# Fitting a nanobody to an ArsR family regulator

A tryptophan set in a loop, with arginines nearby, is the landmark of this site on an ArsR family transcriptional regulator from a Chloroflexota bacterium. The binder is a nanobody (VHH), and residues are numbered sequentially along each chain, without an antibody numbering scheme. Structures and outcomes alike are computed, and none has been confirmed by experiment.

Target sequence: MLAEDFLDDLCPRVRPLVAHILSCGCGCAALDLFQNRPRTWNETADIAYHLQQPTEEVIQDLNLLADLGVIDRRDSLGMTFYRLTEDKEILQALDQYWTSREVWRARWQETRVALEL

Starting nanobody: QVQLVESGGGLVQAGDSLRLACAASGITDDDWDIGWFRQAPGKEREYIARITRAYPFTYYADSVKGRYTISRDNAKNTAYLQMNSLKPEDTANYYCAALDLQDSDSEGDFFAYWGQGTQVTVSS

Folding the sequences together gives this model.
Amino acid sequence: MLAEDFLDDLCPRVRPLVAHILSCGCGCAALDLFQNRPRTWNETADIAYHLQQPTEEVIQDLNLLADLGVIDRRDSLGMTFYRLTEDKEILQALDQYWTSREVWRARWQETRVALEL
Amino acid sequence: QVQLVESGGGLVQAGDSLRLACAASGITDDDWDIGWFRQAPGKEREYIARITRAYPFTYYADSVKGRYTISRDNAKNTAYLQMNSLKPEDTANYYCAALDLQDSDSEGDFFAYWGQGTQVTVSS
């Protein structure tokens, strides 16, 4: 119910991307990592360390984000590196996601406190 | 200018221990990870270990996990690879490399600087 309300607030073009991110086990946290340093390449093991997740699960989520065009993937010397896309249309969609998420988180926090009382 | 110099290689017996050092110079305040690689005769270069500077993370390939320990002394700008329970299969030329992930140079290799290598030979 709350997730459906959040999705309804999004532009229709952004909505499918965000729905996939919300269904992804570590997608939200991975996107935050990429947002903090958008031009930095991130190696798989480092991402897993920062997310406190098993590497094999992180790879599945990273491959989903790469398939969606959200991140770039590059292999070098037996390692895989990921970086936020430079696609401006995708970046604009991500900006809507991050902005809307902060608003949604604030509303959700206020609603949760009110309901608990 | 970043320069990396490996030392500590040599000839040892199976079961022995050996400690490699990677002395780095010219590294700025930007944090650079140090990685260790090895290349056995007739084989591709193998990534075996890495240590970060900015946070406490180490990585080990399955082939060396439990036997090798990577560490670093930031005051000396030196990374170390402690190799225990050495096997003849560990015979290789060992290289350290500095990993630069901060610049958006997607056309070059992520490992910007390499040492010359130090040979480790493990006899049976």
């Amino acid at each position: 119910m709350l997730a459906e309300d959040f999705l309804d607030d999004l532009c229709p073009r952004v909505r499918p991307l965000v729905a996939h991110i919300l269904s992804c086990g570590c997608g939200c946290a991975a996107l935050d990592l990429f947002q903090n340093r958008p031009r930095t390449w991130n190696e798989t093991a480092d991402i897993a360390y920062h997310l406190q997740q098993p590497t094999e699960e992180v790879i599945q989520d990273l491959n989903l984000l790469a398939d969606l065009g959200v991140i770039d993937r590059r292999d070098s010397l037996g390692m895989t590196f990921y970086r936020l896309t430079e696609d401006k249309e995708i970046l604009q969609a991500l900006d809507q996601y991050w902005t809307s998420r902060e608003v949604w988180r604030a509303r959700w926090q206020e609603t949760r406190v009110a309901l608990e009382l | 200018q970043v320069q990396l110099v490996e030392s500590g290689g040599g000839l040892v017996q199976a079961g022995d221990s050996l400690r490699l050092a990677c002395a780095a110079s010219g590294i700025t305040d930007d944090d650079w990870d140090i990685g260790w690689f090895r290349q056995a005769p007739g084989k591709e270069r193998e990534y075996i270990a890495r240590i970060t500077r900015a946070y406490p993370f180490t990585y080990y390939a399955d082939s060396v996990k439990g036997r090798y320990t990577i560490s670093r002394d930031n005051a000396k700008n030196t990374a170390y690879l402690q190799m225990n329970s050495l096997k003849p299969e560990d015979t290789a030329n060992y290289y350290c490399a500095a990993l630069d992930l901060q610049d958006s140079d997607s056309e070059g290799d992520f490992f910007a600087y390499w040492g010359q290598g130090t040979q480790v030979t493990v006899s049976s």

Beside the target's Trp41 lies a largely nonpolar patch of Leu77, Met79 and Phe81, bordered by Arg74, Ser76 and Arg83. The nanobody covers this area with CDR3 and part of its framework. Its CDR2 meets the target's Glu43 and a helix bearing Ala45, Asp46, Tyr49 and His50. Each variant is built on the current lead, the best design so far, and compared with it.

## 1. D103V/S106E/F111L

With these CDR3 edits, the modelled interaction gets stronger. Val103 only brushes target Trp41, Glu106 gives up the serine's contacts with Trp41 and Arg74, and Leu111 loses the phenylalanine's packing on Leu77 and Met79.

Those losses hardly explain a gain, but the pose also shifts. Binder Asp109 now forms a salt bridge with target Arg74, and binder Phe110 reaches target Leu77, which may account for it. All three edits carry forward.

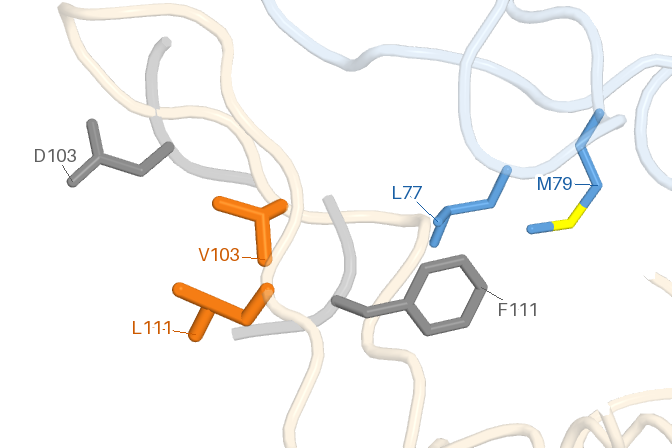
F111L and D103V near target Leu77 and Met79, with old side chains in gray, new ones in orange and target residues in blue. Only one of the repeated predictions is pictured each time, with dashes for its possible hydrogen bonds; the text goes by what most predictions agree on, which may be fewer bonds.

## 2. F57Y/V103E/D109N

This variant ranks far worse, and the prediction cannot place it reliably. In the current lead, CDR2's Phe57 rests on target Ala45 and Asp109 pairs with target Arg74. Asparagine keeps roughly the shape of aspartate without its charge, so a lost salt bridge is one possible cause, though the added hydroxyl at 57 or acid at 103 could contribute.

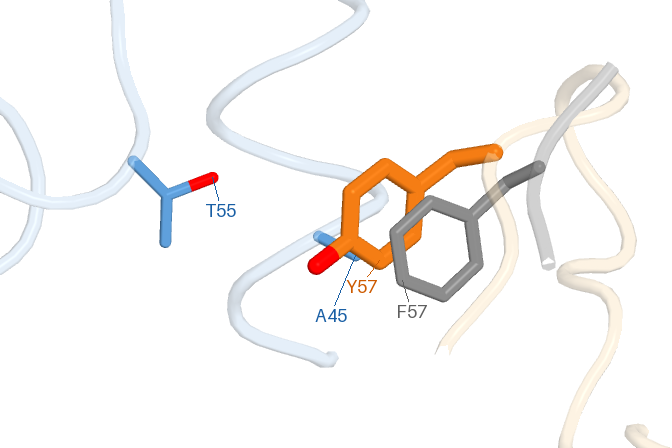
F57Y with target Ala45 and Thr55.

## 3. Y55I/S104R/D109W

The combination underperforms heavily in silico and yields no dependable pose. It replaces binder Tyr55, which lies along the target helix, and again removes the acid facing target Arg74. It also puts a long, positive side chain where binder Ser104 hydrogen-bonds to the backbone of target Arg39, which could cause crowding or repulsion.

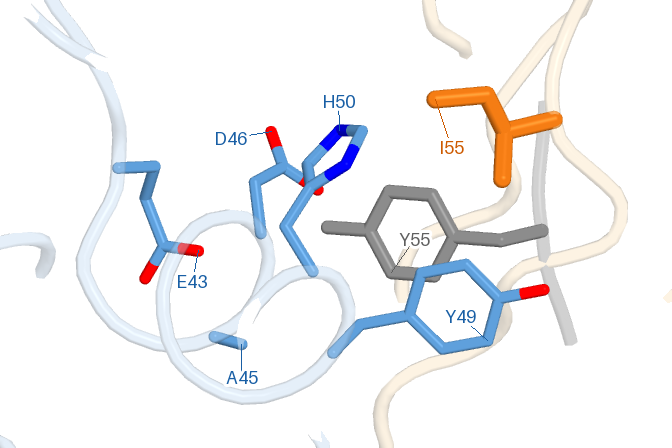
Y55I beside target Glu43, Ala45, Asp46, Tyr49 and His50.

## 4. L101F/V103Y/S104P

These edits come out behind in the prediction. Binder Leu101 touches target Glu43, Met79 and Phe81, whereas the larger phenylalanine keeps only Phe81, suggesting a poorer fit. Pro104, with neither a hydroxyl nor a backbone NH to donate, loses the hydrogen bond to target Arg39. Tyr103 finds no lasting partner.

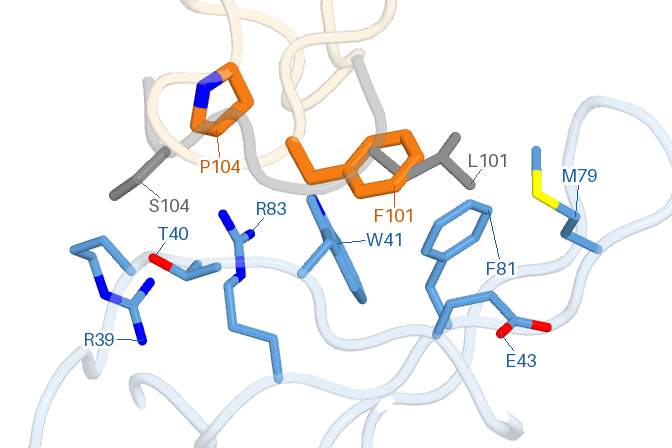
L101F and S104P among target residues including Arg39, Trp41, Met79 and Phe81.

## 5. Y55L/V103M/S104L

Here the modelled interaction gets weaker, and the binder's position becomes uncertain. Leucine side chains cannot hydrogen-bond, while in the current lead Tyr55 bonds to the backbone of target Asp46 and Ser104 to that of Arg39. The variant may be giving up polar contacts without gaining useful packing.

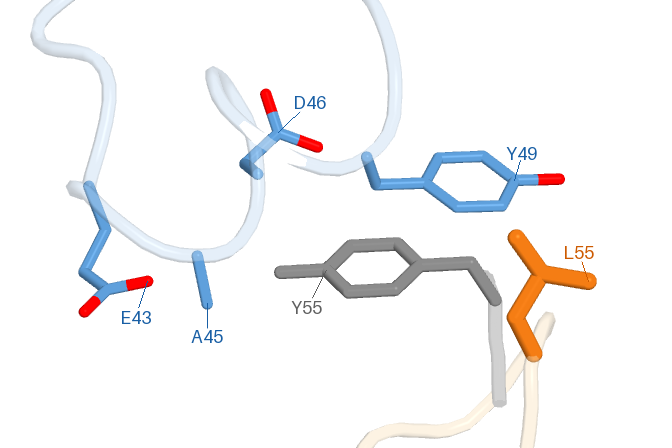
Y55L near target Ala45, Asp46 and Tyr49, with the variant laid onto the earlier design's pose.

## 6. Y55W/L101V/A112I

The result ranks much worse, with no settled binding mode. Tryptophan adds bulk against the target helix, and valine shortens the CDR3 side chain that reaches target Met79 and Phe81. Isoleucine enlarges binder Ala112, which had no stable contact. Any of these could disturb the fit.

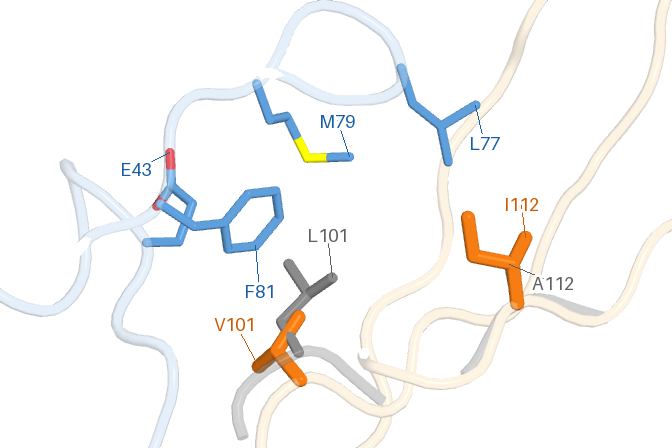
L101V and A112I near target Leu77, Met79 and Phe81, with the variant laid onto the earlier design's pose.

## 7. Q102R/F110I

This pair outperforms the current lead in silico. Ile110 keeps the phenylalanine's packing on target Ser76, Leu77 and Phe81 and adds Trp41, so a compact, branched side chain may suit this patch.

Arg102 sits near target Arg37, a like-charge pairing that would not normally help. However, binder Asp31 gains a salt bridge with that arginine, and binder Arg50 regains one with target Asp46. Both edits carry forward, and neither can be credited alone.

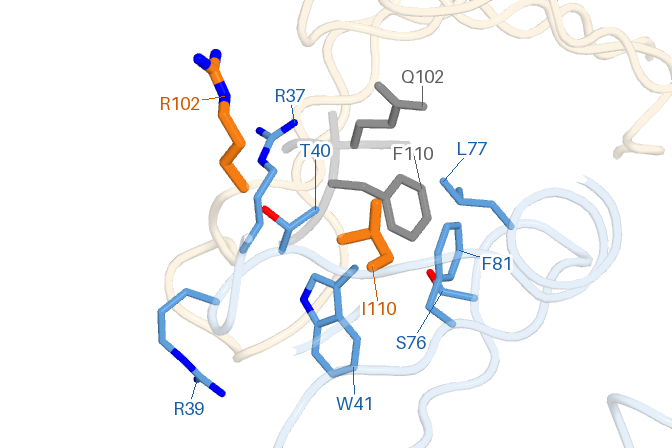
F110I and Q102R with target residues including Arg37, Trp41, Ser76, Leu77 and Phe81.

## 8. F57Y/R102N/I110F

The variant falls far behind in the prediction and has no trustworthy pose. Phenylalanine at binder position 110 was compatible with a defined pose in earlier designs, so its return seems an incomplete explanation. F57Y also appeared in variant 2, hinting that a hydroxyl fits poorly against the target helix, although Asn102 remains a suspect too.

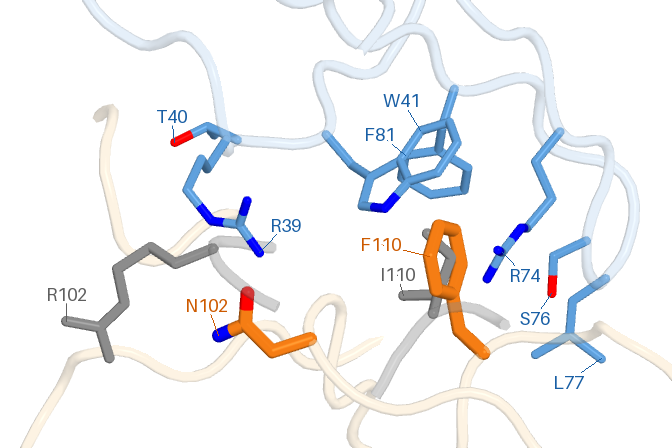
I110F and R102N with target residues including Thr40, Trp41, Leu77 and Phe81.

## 9. R53W/Y55D/I110L

Together these edits make the modelled interaction much weaker. Binder position 53 has no stable contact before or after. Asp55 loses the tyrosine's hydrogen bond to target Asp46 and its packing on Tyr49, and only grazes His50. Leu110 keeps target Trp41 and Phe81 but leaves Ser76 and Leu77. Both CDR2 and CDR3 thus seem to lose grip without enough in return.

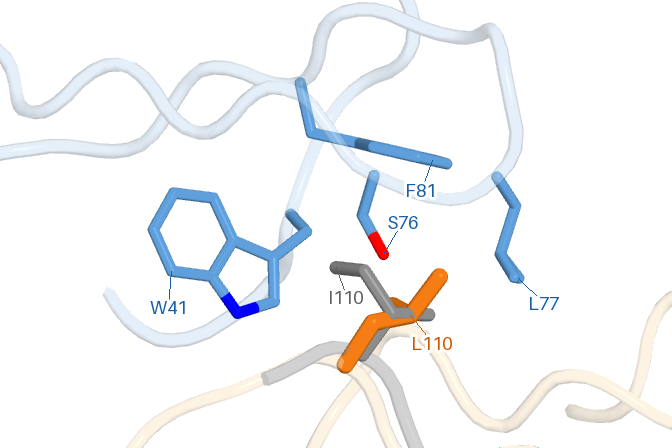
I110L against target Trp41, Ser76, Leu77 and Phe81.

## 10. F57I/D109T/I110W

This set ranks far below the current lead. Thr109 loses the aspartate's salt bridge with target Arg74 and its hydrogen bond to Ser76. Ile57 no longer covers target Ala45, and Trp110, despite its size, misses target Leu77. Neighbouring binder Tyr55 also loses its bond to target Asp46, so the damage appears widespread.

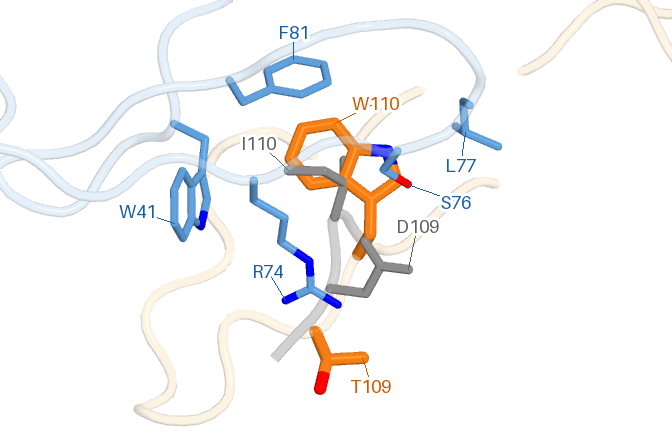
I110W and D109T near target Trp41, Arg74, Ser76, Leu77 and Phe81.

## 11. R102Q/G108H/L111F

These edits underperform in silico. Locally they look attractive: Gln102 hydrogen-bonds to target Thr40, His108 keeps the backbone bond to Arg74, and Phe111 packs across Ser76, Leu77, Met79 and Phe81. Yet binder Ser104 loses its hydrogen bonds to target Trp41 and Arg83. The new contacts may come at the price of rearranging CDR3.

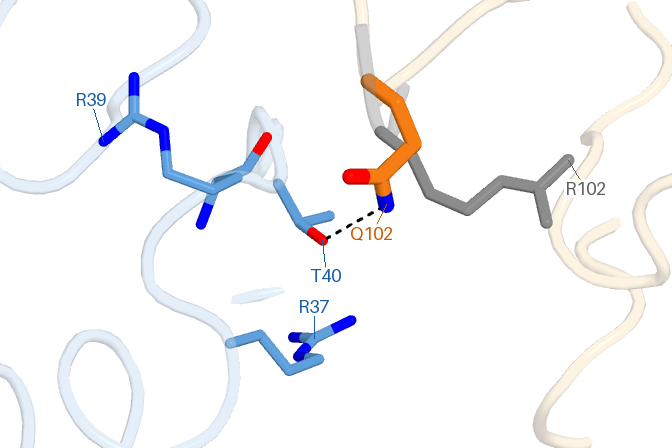
R102Q beside target Arg37, Arg39 and Thr40.

## 12. Y55N/G108Y/D109S

The modelled interaction weakens sharply. Asn55 leaves the target helix, and Ser109 keeps neither the salt bridge with target Arg74 nor the hydrogen bond to Ser76. Tyr108 retains only the backbone bond that glycine already made. As with threonine, a neutral hydroxyl at 109 seems a poor substitute for a carboxylate.

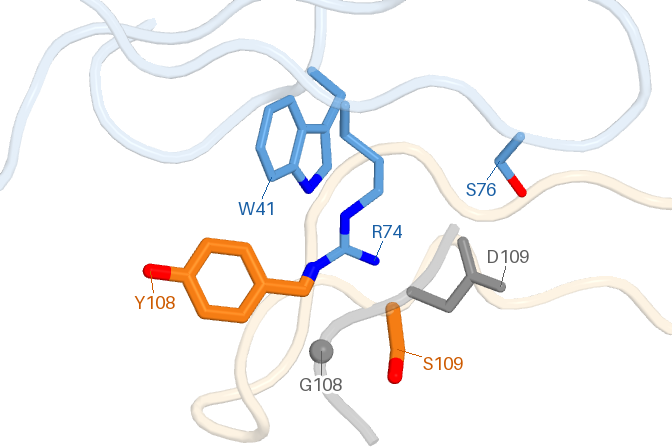
G108Y and D109S near target Trp41, Arg74 and Ser76.

## 13. L99V/S104G

Shortening these two CDR3 residues leaves the variant far behind in the prediction. Val99 packs on target Met79, which leucine only skimmed, but Gly104 loses the serine's hydrogen bonds to target Trp41 and Arg83. Over in CDR2, Arg50 loses its salt bridge with target Asp46. Glycine's flexibility and missing hydroxyl may unsettle the loop, though the valine could share the blame.

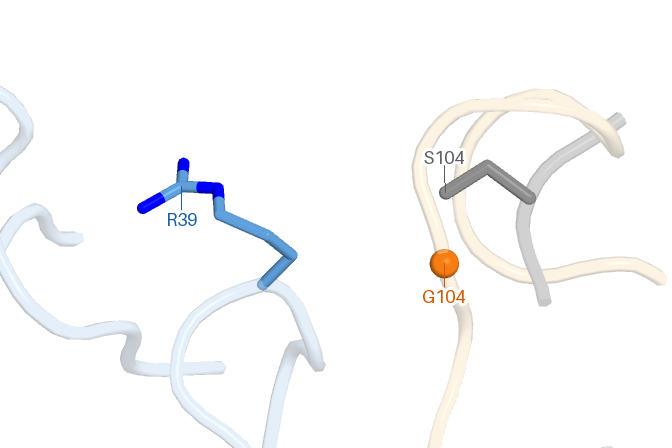
S104G near target Arg39, with the old binder laid onto the new pose.

## 14. Y55W/S104R/D109K

This variant ranks far worse, and no reliable complex emerges. Binder Ser104 and Asp109 face target Arg83 and Arg74, respectively, so making both positive probably exchanges favorable contacts for repulsion. The bulkier ring at binder position 55 may add to the problem.

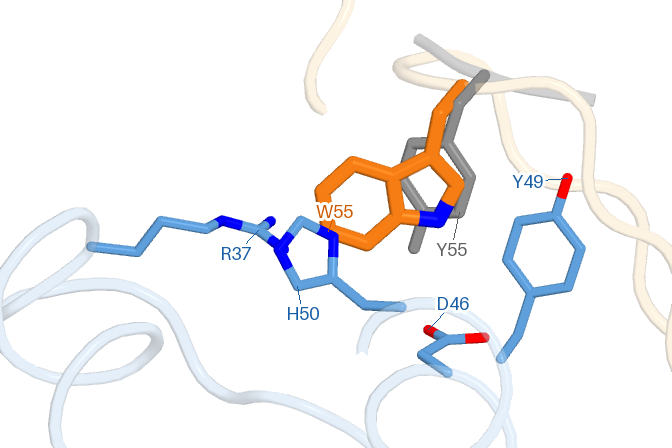
Y55W with target Arg37, Asp46, Tyr49 and His50.

## 15. R102G/S104K

The pair comes out behind in the prediction. Gly102 removes the like charge near target Arg37, but Lys104 finds no partner where serine bonded to Trp41 and Arg83. Binder Leu101 also slips off target Trp41. Any electrostatic relief at 102 appears to be outweighed by a looser CDR3.

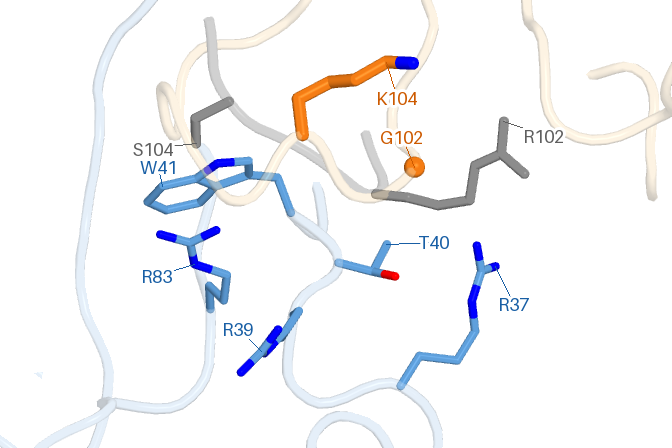
R102G and S104K among target residues including Arg37, Trp41 and Arg83.

## 16. R50A/Y59L/I110Q

These edits underperform by a wide margin in silico, leaving the pose unresolved. Alanine cannot make binder Arg50's salt bridges with target Glu43 and Asp46, and glutamine brings a polar amide to the nonpolar patch that Ile110 covers. Either could be costly. Binder Tyr59, with only a glancing contact on target Ala45, has less to lose.

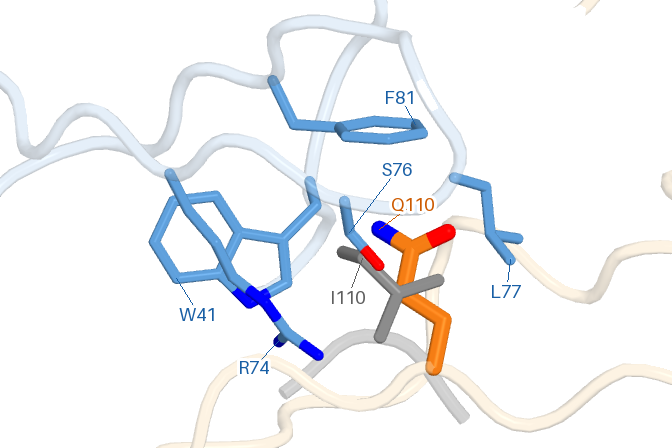
I110Q facing target Trp41, Arg74, Ser76, Leu77 and Phe81.

## 17. V103Y/S104T

The modelled interaction is essentially unchanged, and the current lead stays. Tyr103, like valine, just brushes target Trp41. Thr104 packs on that tryptophan in place of serine's hydrogen bonds to Trp41 and Arg83. Those bonds therefore look replaceable when a similarly small side chain keeps in touch with the ring.

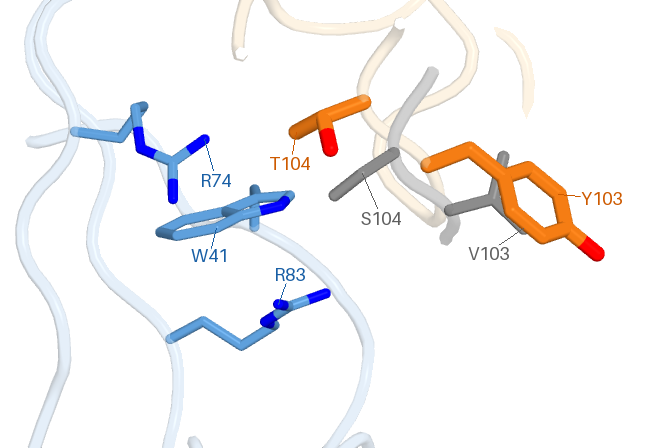
S104T and V103Y near target Trp41, Arg74 and Arg83.

## 18. D29F/Y55D/F57R

This variant outperforms the current lead in silico. Position 29 in CDR1 makes no lasting contact either way, and Asp55 gives up the tyrosine's contacts with the target helix. Arg57, however, forms a salt bridge with target Asp46 while still packing on Tyr49, and binder Tyr59 now packs on target Ala45 and hydrogen-bonds to Asp46.

Y55D was also part of the much weaker variant 9, where position 57 was still phenylalanine. Arginine plausibly makes the difference by offering both a charge and a long packing surface, but no variant isolates it. All three edits are kept.

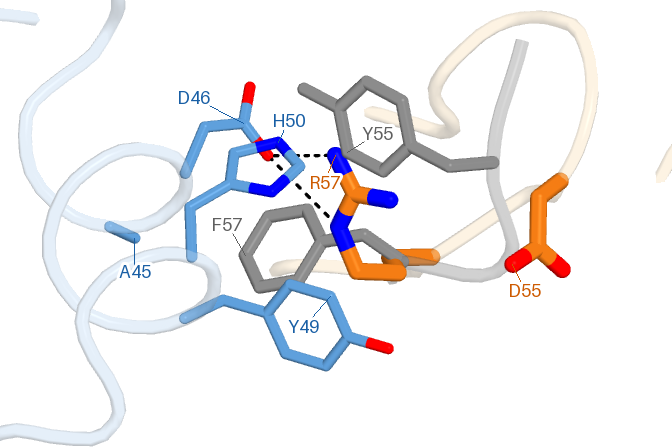
F57R and Y55D against target Ala45, Asp46, Tyr49 and His50.

## The final design

Variant 18 is the overall best, carrying D29F/Y55D/F57R/Q102R/D103V/S106E/F110I/F111L. It ranks far better than the starting nanobody, although its predicted interface is only moderately confident.

Final sequence: QVQLVESGGGLVQAGDSLRLACAASGITFDDWDIGWFRQAPGKEREYIARITRADPRTYYADSVKGRYTISRDNAKNTAYLQMNSLKPEDTANYYCAALDLRVSDEEGDILAYWGQGTQVTVSS

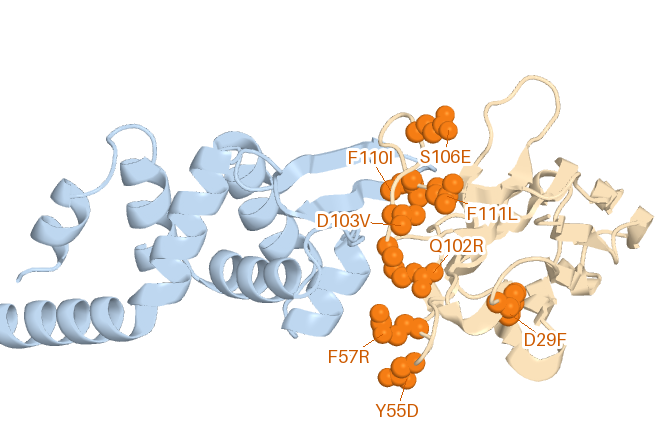
The whole final complex, with the target in pale blue, the binder in pale orange and side chains that differ from the start as orange spheres.

## What this target wants from a binder

At the target's acidic Glu43 and Asp46, the predictions favor positive charge from binder Arg50 and Arg57, supported by a hydrogen bond from Tyr59. Binder Tyr55 was given up successfully only in the variant that brought in Arg57.

Across target Trp41, Leu77, Met79 and Phe81, they favor medium-sized aliphatic side chains, namely binder Leu99, Leu101 and Ile110, backed by framework Phe37, Tyr47 and Trp114. Leu101 also bonds backbone to backbone with target Trp41.

At the basic rim, they favor an acid at binder position 109 facing target Arg74, since every variant replacing it ranked far worse. Binder position 104, near target Trp41 and Arg83, appears to suit serine or threonine.

The predictions disfavor variants with positive charge at binder positions 104 or 109, glycine, proline or leucine at 104, tyrosine at 57, and bulky or polar replacements for Ile110. Because edits always came in groups, each of these preferences is an inference that still needs testing alone.